# Substitutions in a nanobody against a transglutaminase-like protein

The target is a transglutaminase-like superfamily protein from Virgibacillus chiguensis.

Target sequence: MKKMYIFILLYINLILFDIRLNRRGFNELFSNYSLRYEYPKQLRQVNFTDSRLKKEIETFFEIMDVAIAWYPRKADCLHKTLLGYRYLRKKFSIPVYMVVGVRKFPFEAHAWLKIENDDFFDSEIDTSYLQIILNSNNIVRLGK

Starting nanobody, numbered sequentially along the chain: EVQLVESGGGLVQAGGSLRLSCVASGINISSNLIAWYRQPPGNERDWVATILPGYIDYADSVKGRFTVSRDNAKNTLYLQMNSLEPEDTATYYCWDWPYDIWGQGTLVTVSS

Predicted structure:
């Protein structure tokens, strides 16, 4: 029952994410998420060895992966990264940050989550070859 | 329906210039990561240039000769190509990330 509620919520948020992405474009949406979910500024340190917390996070992202698989539009690393950033900061006060990295040969662009100096999730892609060009911790508020 | 359409290709003499356009419809690309690629005859696609607000980069082979820009009001990406060489002969494509969509391409032929 709780898993079904989470699935429906995440599926709705995939739809809303795509609407916002189509209207604003990637860079505007990345900046908005970075600033909107940086609050509170002093995120509580969470014990990552807490097995109950870890399992709850794993269950959430398993449900997100199922929602992405059933979603009829393309959903990729960007959807998981931005929605994951919102959820992890808002619900658990975990100090993850979002990054976008690129490499030139062949050119690739990817988004993922980091905590401290490490990737938050194990990636199917070797992120060590990517140059980080956007970091949610470095987004500057626009004056107007 | 989501589309990218390239235009502006043609035949040009070595040393000449061309400006390619990539017009988007069905999506707003004003702040997306947009790239130009090219595919020389009989070869794989090669990256040419990328633009995102606050980030512009070029392949070494075109740096200083090619300039990428965008016009957000027209939802259009441009590639200004100067000092063209026969090795620049290729079909040129634009590509949008995160949508991961390609245009149909526009052929550029540089004659010696």
């Amino acid at each position: 029952m709780k898993k079904m509620y989470i699935f429906i919520l995440l599926y709705i948020n995939l739809i809303l994410f795509d609407i916002r992405l189509n209207r604003r474009g990637f860079n505007e949406l990345f900046s908005n998420y970075s600033l909107r979910y940086e609050y509170p500024k002093q995120l509580r340190q969470v014990n990552f060895t807490d097995s109950r917390l870890k399992k709850e996070i794993e269950t959430f992202f398993e449900i997100m992966d199922v929602a992405i698989a059933w979603y009829p539009r393309k959903a990729d690393c960007l959807h998981k990264t931005l929605l994951g950033y919102r959820y992890l900061r808002k619900k658990f006060s975990i100090p993850v940050y979002m990054v976008v990295g690129v490499r030139k040969f062949p050119f690739e662009a990817h988004a993922w989550l980091k905590i401290e100096n490490d990737d938050f999730f194990d990636s199917e892609i070797d992120t060590s070859y990517l140059q980080i060009i956007l970091n949610s911790n470095n987004i500057v508020r626009l004056g107007k | 329906e989501v589309q990218l359409v390239e235009s502006g290709g043609g035949l040009v003499q070595a040393g000449g210039s061309l400006r390619l356009s990539c017009v988007a419809s069905g999506i707003n690309i004003s702040s997306n990561l947009i790239a130009w690629y090219r595919q020389p005859p009989g070869n794989e696609r090669d990256w040419v240039a990328t633009i995102l607000p606050g980030y512009i980069d070029y392949a070494d082979s075109v740096k200083g000769r090619f300039t990428v820009s965008r016009d957000n009001a027209k939802n259009t990406l441009y590639l200004q190509m100067n000092s063209l060489e026969p090795e620049d002969t290729a079909t040129y494509y634009c590509w949008d990330w995160p949508y991961d969509i390609w245009g149909q391409g526009t052929l550029v032929t540089v004659s010696s």

All structures and effects described here are computed rather than measured, and rest on how a predictive model rates the interface.

## Round 1: p.Asp100Tyr

The predicted effect of p.Asp100Tyr, in CDR3, is positive. The original aspartate forms a salt bridge with target Lys74, whereas tyrosine packs against Lys74 and Asp76 and hydrogen-bonds to the latter. These contacts may repay the lost ion pair, or it may simply help to remove a negative charge near Asp76. This design becomes the baseline.

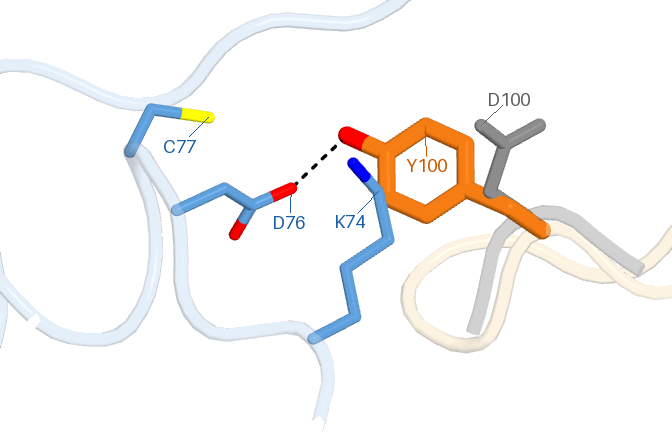
The p.Asp100Tyr site, with the old side chain in gray, the new one in orange, and target Lys74, Asp76 and Cys77 in blue. These views use one predicted model apiece and draw its polar contacts as dashes; the text goes by what most predictions agree on, which may be fewer bonds.

## Round 2: p.Leu33Trp

In CDR1, p.Leu33Trp is predicted to destabilize the complex severely. Leucine rests against target Phe107, but with tryptophan the nanobody can no longer be placed reliably. Both side chains are hydrophobic, so the likely trouble is the bulk of the indole. Leu33 stays.

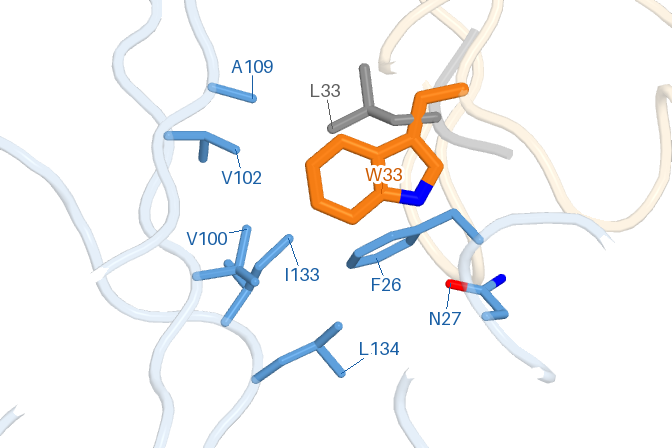
Close-up of p.Leu33Trp with target Phe26, Asn27, Val100, Val102, Ala109, Ile133 and Leu134.

## Round 3: p.Tyr100Lys

With p.Tyr100Lys, the predicted effect is essentially neutral. Lysine gives up the tyrosine's packing and hydrogen bond and only grazes target Asp76. Elsewhere, binder Asn28 gains a hydrogen bond to the backbone of target Arg24, while binder Pro98 loses contact with target Phe26.

Since the tyrosine's contacts appear dispensable, the earlier gain may owe more to removing the aspartate. The baseline keeps Tyr100.

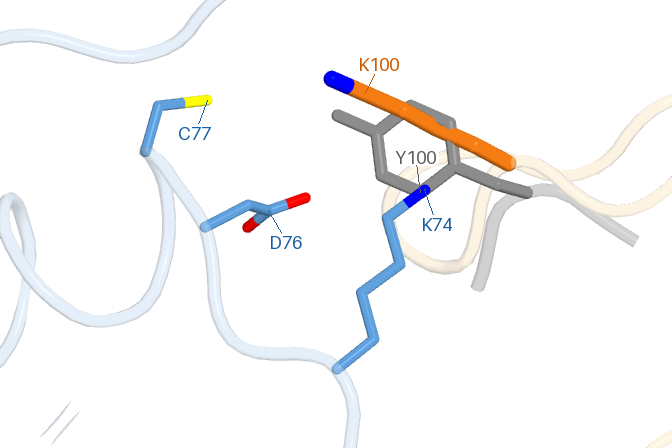
Close-up of p.Tyr100Lys beside target Lys74, Asp76 and Cys77.

## Round 4: p.Leu52Phe

The CDR2 substitution p.Leu52Phe is predicted to stabilize the complex. Leucine already lies against target Phe26 and Leu134, and phenylalanine keeps those partners while reaching Asn27 and Ile133. Binder Asp57 also adds packing against target Lys104. The broad, flat ring probably covers this largely hydrophobic patch more completely, and Phe52 joins the baseline.

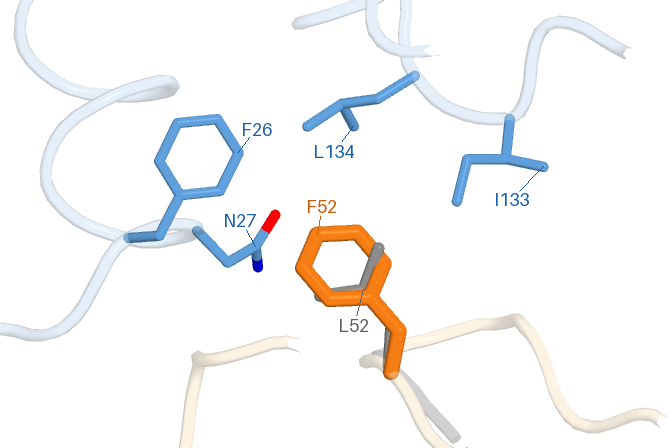
The p.Leu52Phe site with target Phe26, Asn27, Ile133 and Leu134.

## Round 5: p.Ser31Val + p.Tyr100Met

Together, p.Ser31Val + p.Tyr100Met have a strongly negative predicted effect. In the baseline, the CDR1 serine hydrogen-bonds to the target backbone from Arg24 through Asn27. Valine preserves the packing on target Gly25 and Asn27 and the main-chain hydrogen bond to Asn27, but has no hydroxyl for the side-chain bonds. In CDR3, methionine finds no lasting partner where tyrosine leaned on target Lys74.

I suspect the missing hydroxyl, since position 100 tolerates lysine, but the pair does not separate the causes. Neither substitution is kept.

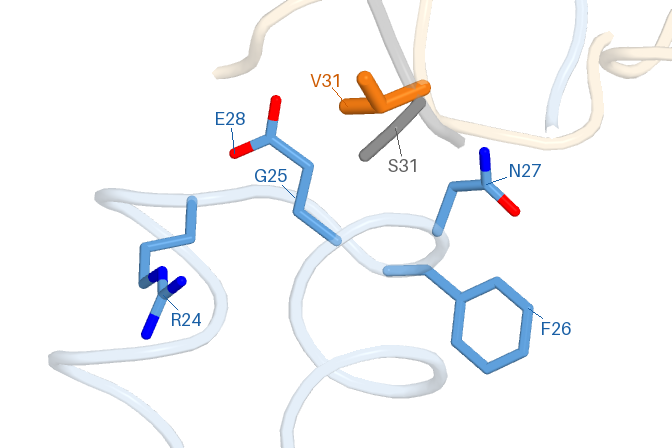
Close-up of p.Ser31Val with target Arg24, Gly25, Phe26, Asn27 and Glu28.

## Round 6: p.Pro98Ser + p.Tyr99Asn

For the CDR3 pair p.Pro98Ser + p.Tyr99Asn, the predicted effect is positive. Proline touches target Leu21, Phe26 and Leu78, of which serine retains only Leu21. Tyrosine packs on Leu21 and hydrogen-bonds to the backbone of target Asn22, while asparagine keeps a hydrogen bond to Asn22 without the packing.

Their neighbors adjust: binder Trp97 picks up target Leu78, binder Tyr100 packs on target Asp76, and binder Asn28 bonds to the target's Arg24 backbone. Packing is lost between binder Ser31 and target Asn27, and between binder Trp95 and target Phe107. Smaller side chains may let the loop settle better, though neither can be credited alone. Both enter the baseline.

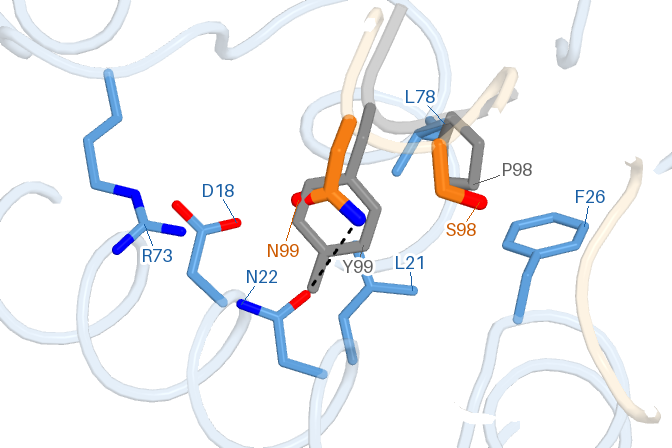
The p.Pro98Ser + p.Tyr99Asn sites with target Asp18, Leu21, Asn22, Phe26, Arg73 and Leu78.

## Round 7: p.Gly26Asp + p.Phe52Asp

Combining p.Gly26Asp + p.Phe52Asp is predicted to destabilize the complex greatly, and no trustworthy binding geometry emerges. Binder Gly26, in CDR1, only brushes target Asn22, whereas Phe52 covers target Phe26, Asn27, Ile133 and Leu134. Replacing that ring with a carboxylate, which is costly to strip of water, seems the likelier cause, although this round alone cannot show it. The baseline stands.

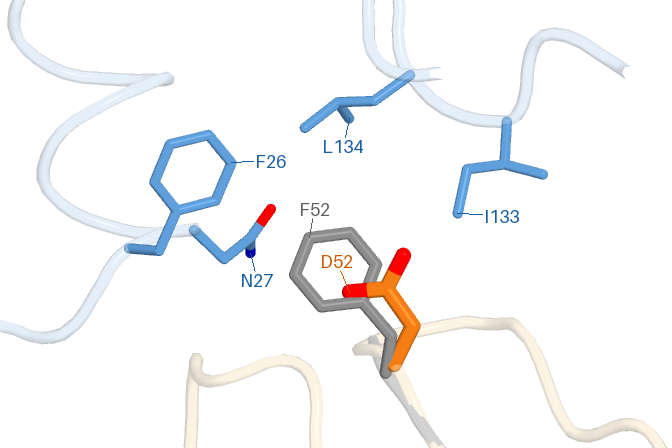
Close-up of p.Phe52Asp, with the variant laid onto the earlier design's pose beside target Phe26, Asn27, Ile133 and Leu134.

## Round 8: p.Tyr55Ser + p.Asp57Lys

In CDR2, p.Tyr55Ser + p.Asp57Lys have a sharply negative predicted effect. The baseline's Tyr55 lies on target Val102 and Ile133, and its Asp57 packs against target Lys104 and forms a salt bridge with it. The variant has no dependable pose to inspect, but serine is presumably too short to cover the hydrophobic pair, and lysine would face a like charge. Both substitutions are dropped.

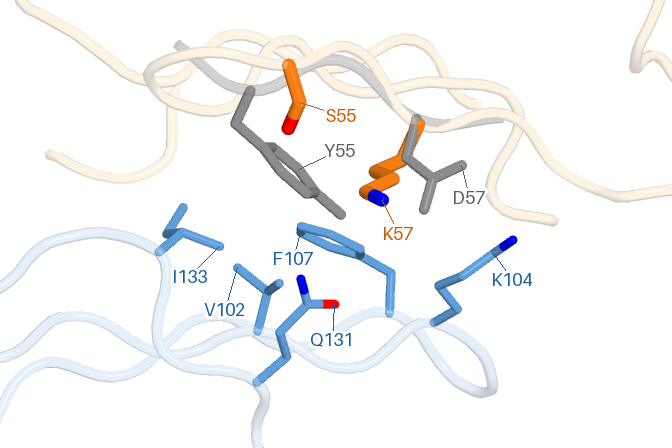
The p.Tyr55Ser + p.Asp57Lys variant laid onto the earlier design's pose, with target Val102, Lys104, Phe107, Gln131 and Ile133.

## Round 9: p.Tyr55Glu + p.Asp57Asn

At the same positions, p.Tyr55Glu + p.Asp57Asn are predicted to destabilize the complex heavily, again leaving its geometry uncertain. Glutamate would bring charge to target Val102 and Ile133, while asparagine keeps the aspartate's shape but cannot form an ion pair with target Lys104.

The damage therefore occurs even without a charge reversal at position 57. Both rounds remove the ring and the salt bridge together, so their separate worth is unresolved. Tyr55 and Asp57 remain.

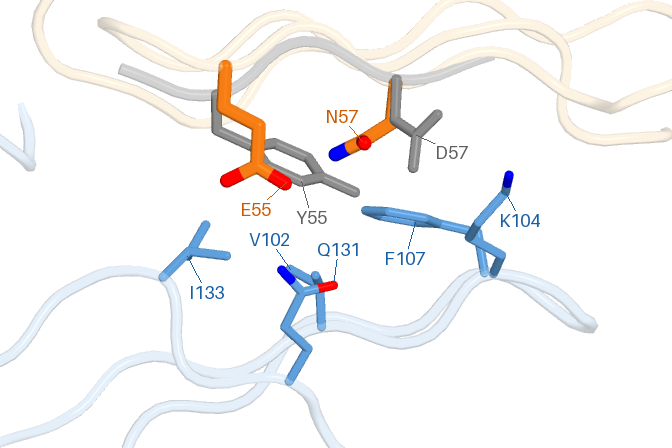
The p.Tyr55Glu + p.Asp57Asn variant laid onto the earlier design's pose, with target Val102, Lys104, Phe107, Gln131 and Ile133.

## Round 10: p.Ser31Asp + p.Thr50Glu

The predicted effect of p.Ser31Asp + p.Thr50Glu is strongly negative, with no convincing placement of the nanobody. Ser31 hydrogen-bonds to the backbone of target Arg24, Asn27 and Glu28, and Thr50, in CDR2, packs on target Phe107. Aspartate cannot donate a hydrogen bond as the serine hydroxyl does, and glutamate would put a longer, charged side chain against an aromatic ring. Either could be responsible, and neither is adopted.

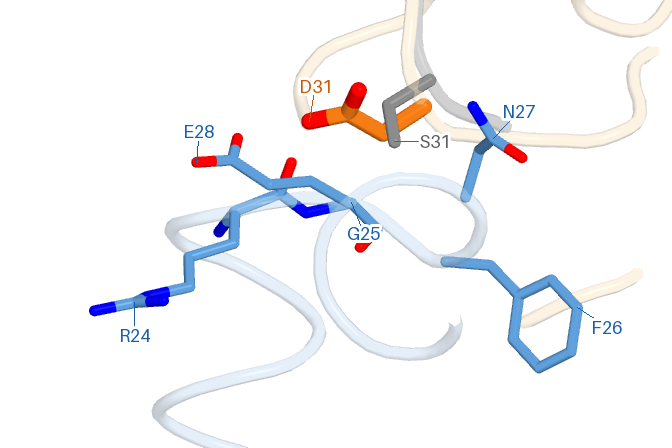
Close-up of p.Ser31Asp, with the variant laid onto the earlier design's pose beside target Arg24, Gly25, Phe26, Asn27 and Glu28.

## Round 11: p.Asn32Leu

On its own, p.Asn32Leu in CDR1 is predicted to destabilize the complex. Asparagine hydrogen-bonds to the backbone of target Phe26, while leucine, similar in size but nonpolar, merely skims target Gly25. Binder Asn28 and Ser31 lose hydrogen bonds to the backbone of target Arg24 and Asn27, respectively, and binder Pro53 slips off target Asn27.

New packing appears, with binder Val2 on target Asn22 and binder Ile27 on target Arg23 and Arg24, but apparently does not compensate. The amide probably helps hold CDR1 in register, and Asn32 is retained.

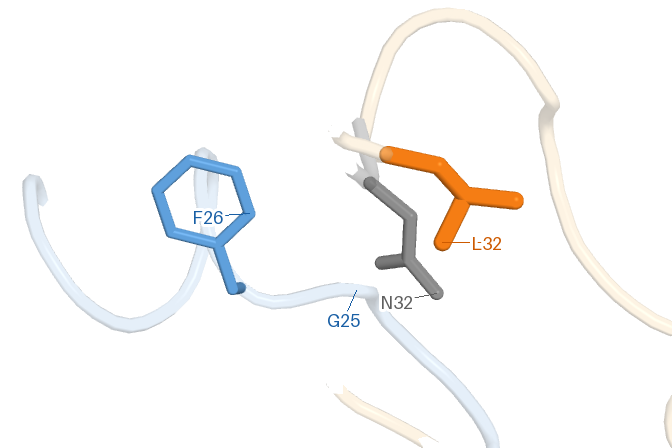
The p.Asn32Leu site with target Gly25 and Phe26.

## Round 12: p.Gly26Asp

Taken alone, p.Gly26Asp leaves the predicted stability about where it was. Like glycine, aspartate hardly reaches target Asn22. Binder Ile27 and Ser98 gain packing on target Asn22 and Phe26, respectively, while hydrogen bonds are lost from binder Asn28 and Ser31 to target Arg24, and from binder Asn99 to target Asn22.

This tolerance points to p.Phe52Asp as the main problem in round 7. The baseline keeps its glycine.

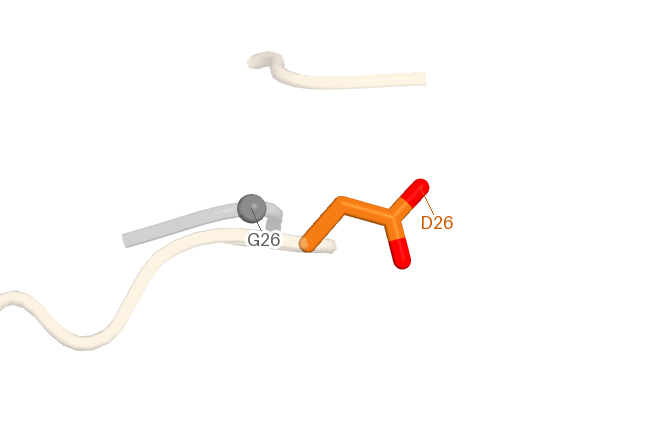
Close-up of p.Gly26Asp, with no target residue near enough to be drawn.

## Round 13: p.Leu33Trp

On the present baseline, p.Leu33Trp has a severely negative predicted effect. Leucine's contact with target Phe107 again gives way to a complex that cannot be modelled with confidence. The intervening changes in CDR2 and CDR3 have seemingly made no room for an indole, so Leu33 stays.

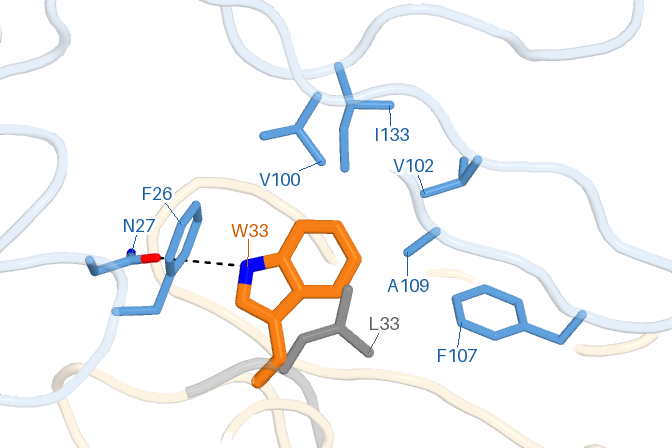
Close-up of p.Leu33Trp with target Phe26, Asn27, Val100, Val102, Phe107, Ala109 and Ile133.

## Round 14: p.Pro53Ser

For p.Pro53Ser, in CDR2, the predicted effect is negative. Proline packs against target Asn27, which serine scarcely contacts. Farther away, binder Asn28 and Asn99 lose their hydrogen bonds to target Arg24 and Asn22, though those also vanish in the neutral round 12. The cost more plausibly lies in local packing, or in the rigidity proline lends the loop next to Phe52. The substitution is set aside.

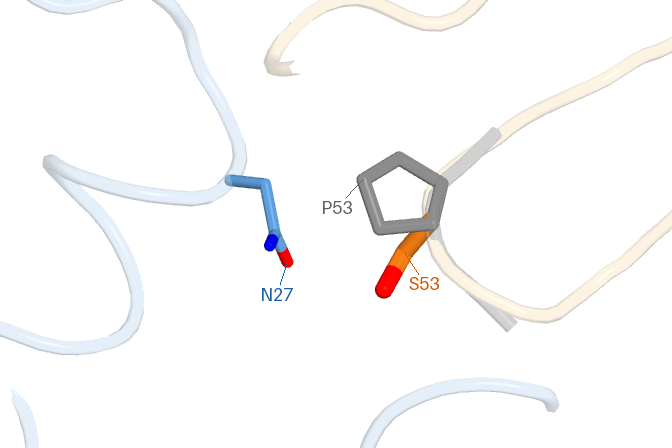
The p.Pro53Ser site beside target Asn27.

## Round 15: p.Gly26Thr

The predicted effect of p.Gly26Thr is negligible. Glycine's glancing contact with target Asn22 is gone, and threonine makes no persistent one. Binder Ile27 now packs on Asn22, and binder Asn28 hydrogen-bonds to the backbone of target Asn22 and Arg23. In exchange, binder Ser31 loses its bond to target Arg24 and its packing on Gly25, and binder Asn99 releases Asn22.

This edge of the interface seems able to trade contacts at little cost. The baseline is unchanged.

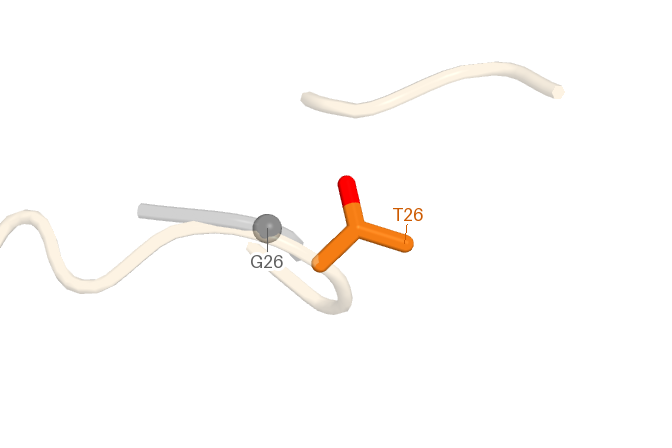
Close-up of p.Gly26Thr, where no target residue lies within drawing range.

## Round 16: p.Ser31Asp + p.Trp97Val

The pair p.Ser31Asp + p.Trp97Val is predicted to destabilize the complex profoundly. In the baseline, the CDR3 tryptophan nestles among target Phe26, Leu78, Val100, Ala109, His110 and Ala111 and hydrogen-bonds to the Ala109 backbone. The variant docks differently, with valine against target Ile133 and Asp31 making no stable contact in place of the serine's hydrogen bonds.

Valine has neither the indole's surface nor its NH donor, but with both anchors altered, the loss cannot be assigned to one. Neither substitution is carried forward.

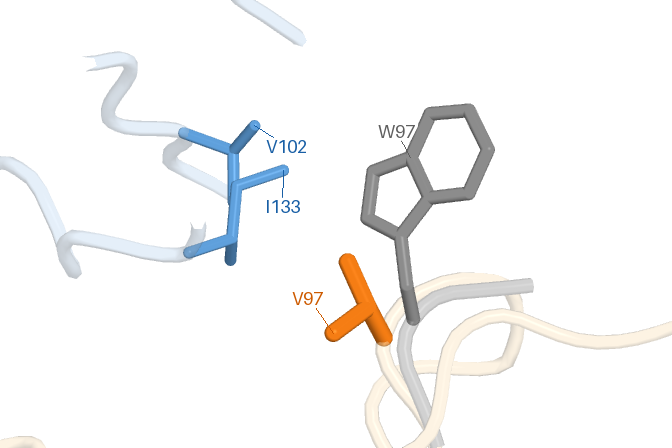
Close-up of p.Trp97Val, with the old binder laid onto the new pose beside target Val102 and Ile133.

## The resulting design

The best design overall is the baseline from round 6, carrying p.Leu52Phe + p.Pro98Ser + p.Tyr99Asn + p.Asp100Tyr. Its predicted complex is far more stable than the starting one, and its interface is modelled with confidence.

Final sequence: EVQLVESGGGLVQAGGSLRLSCVASGINISSNLIAWYRQPPGNERDWVATIFPGYIDYADSVKGRFTVSRDNAKNTLYLQMNSLEPEDTATYYCWDWSNYIWGQGTLVTVSS

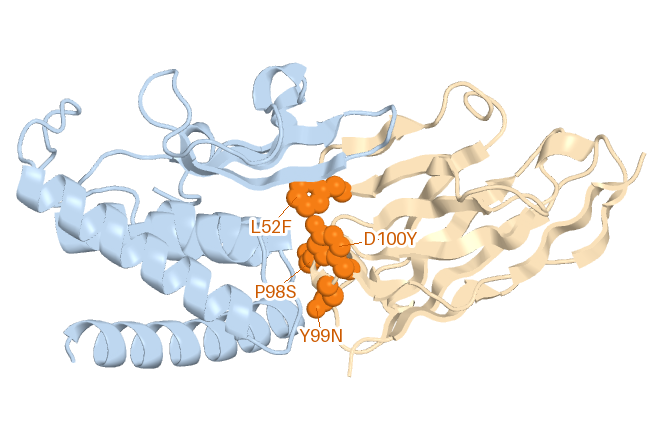
The whole final complex, with the target in pale blue, the binder in pale orange, and side chains that differ from the start as orange spheres.

## What this target wants from a binder

The predictions favor aromatic side chains on the target's hydrophobic surface. Binder Phe52 outperforms leucine against target Phe26, Ile133 and Leu134, with Pro53 preferred to serine beside it. Binder Trp97 fills the site between target Phe26 and Ala109, and binder Tyr55 covers target Val102 and Ile133, although both were only changed in pairs. Against target Phe107, the modest bulk of binder Leu33 and Thr50 appears to suit.

The target backbone from Arg24 to Glu28 calls for small polar partners, supplied by binder Ser31 and Asn32. Target Lys104 is met by negative charge, from binder Asp57 and framework Asp60. Serine and asparagine are favored as a pair at binder positions 98 and 99, tyrosine and lysine do about equally well at 100, and position 26 accepts glycine, aspartate or threonine.

The predictions argue against tryptophan at binder position 33, leucine at 32 and aspartate at 52 or 100. On the evidence of paired substitutions, they also discourage removing the Ser31 hydroxyl, shrinking Trp97, putting glutamate at 50, or giving up Tyr55 and Asp57 together.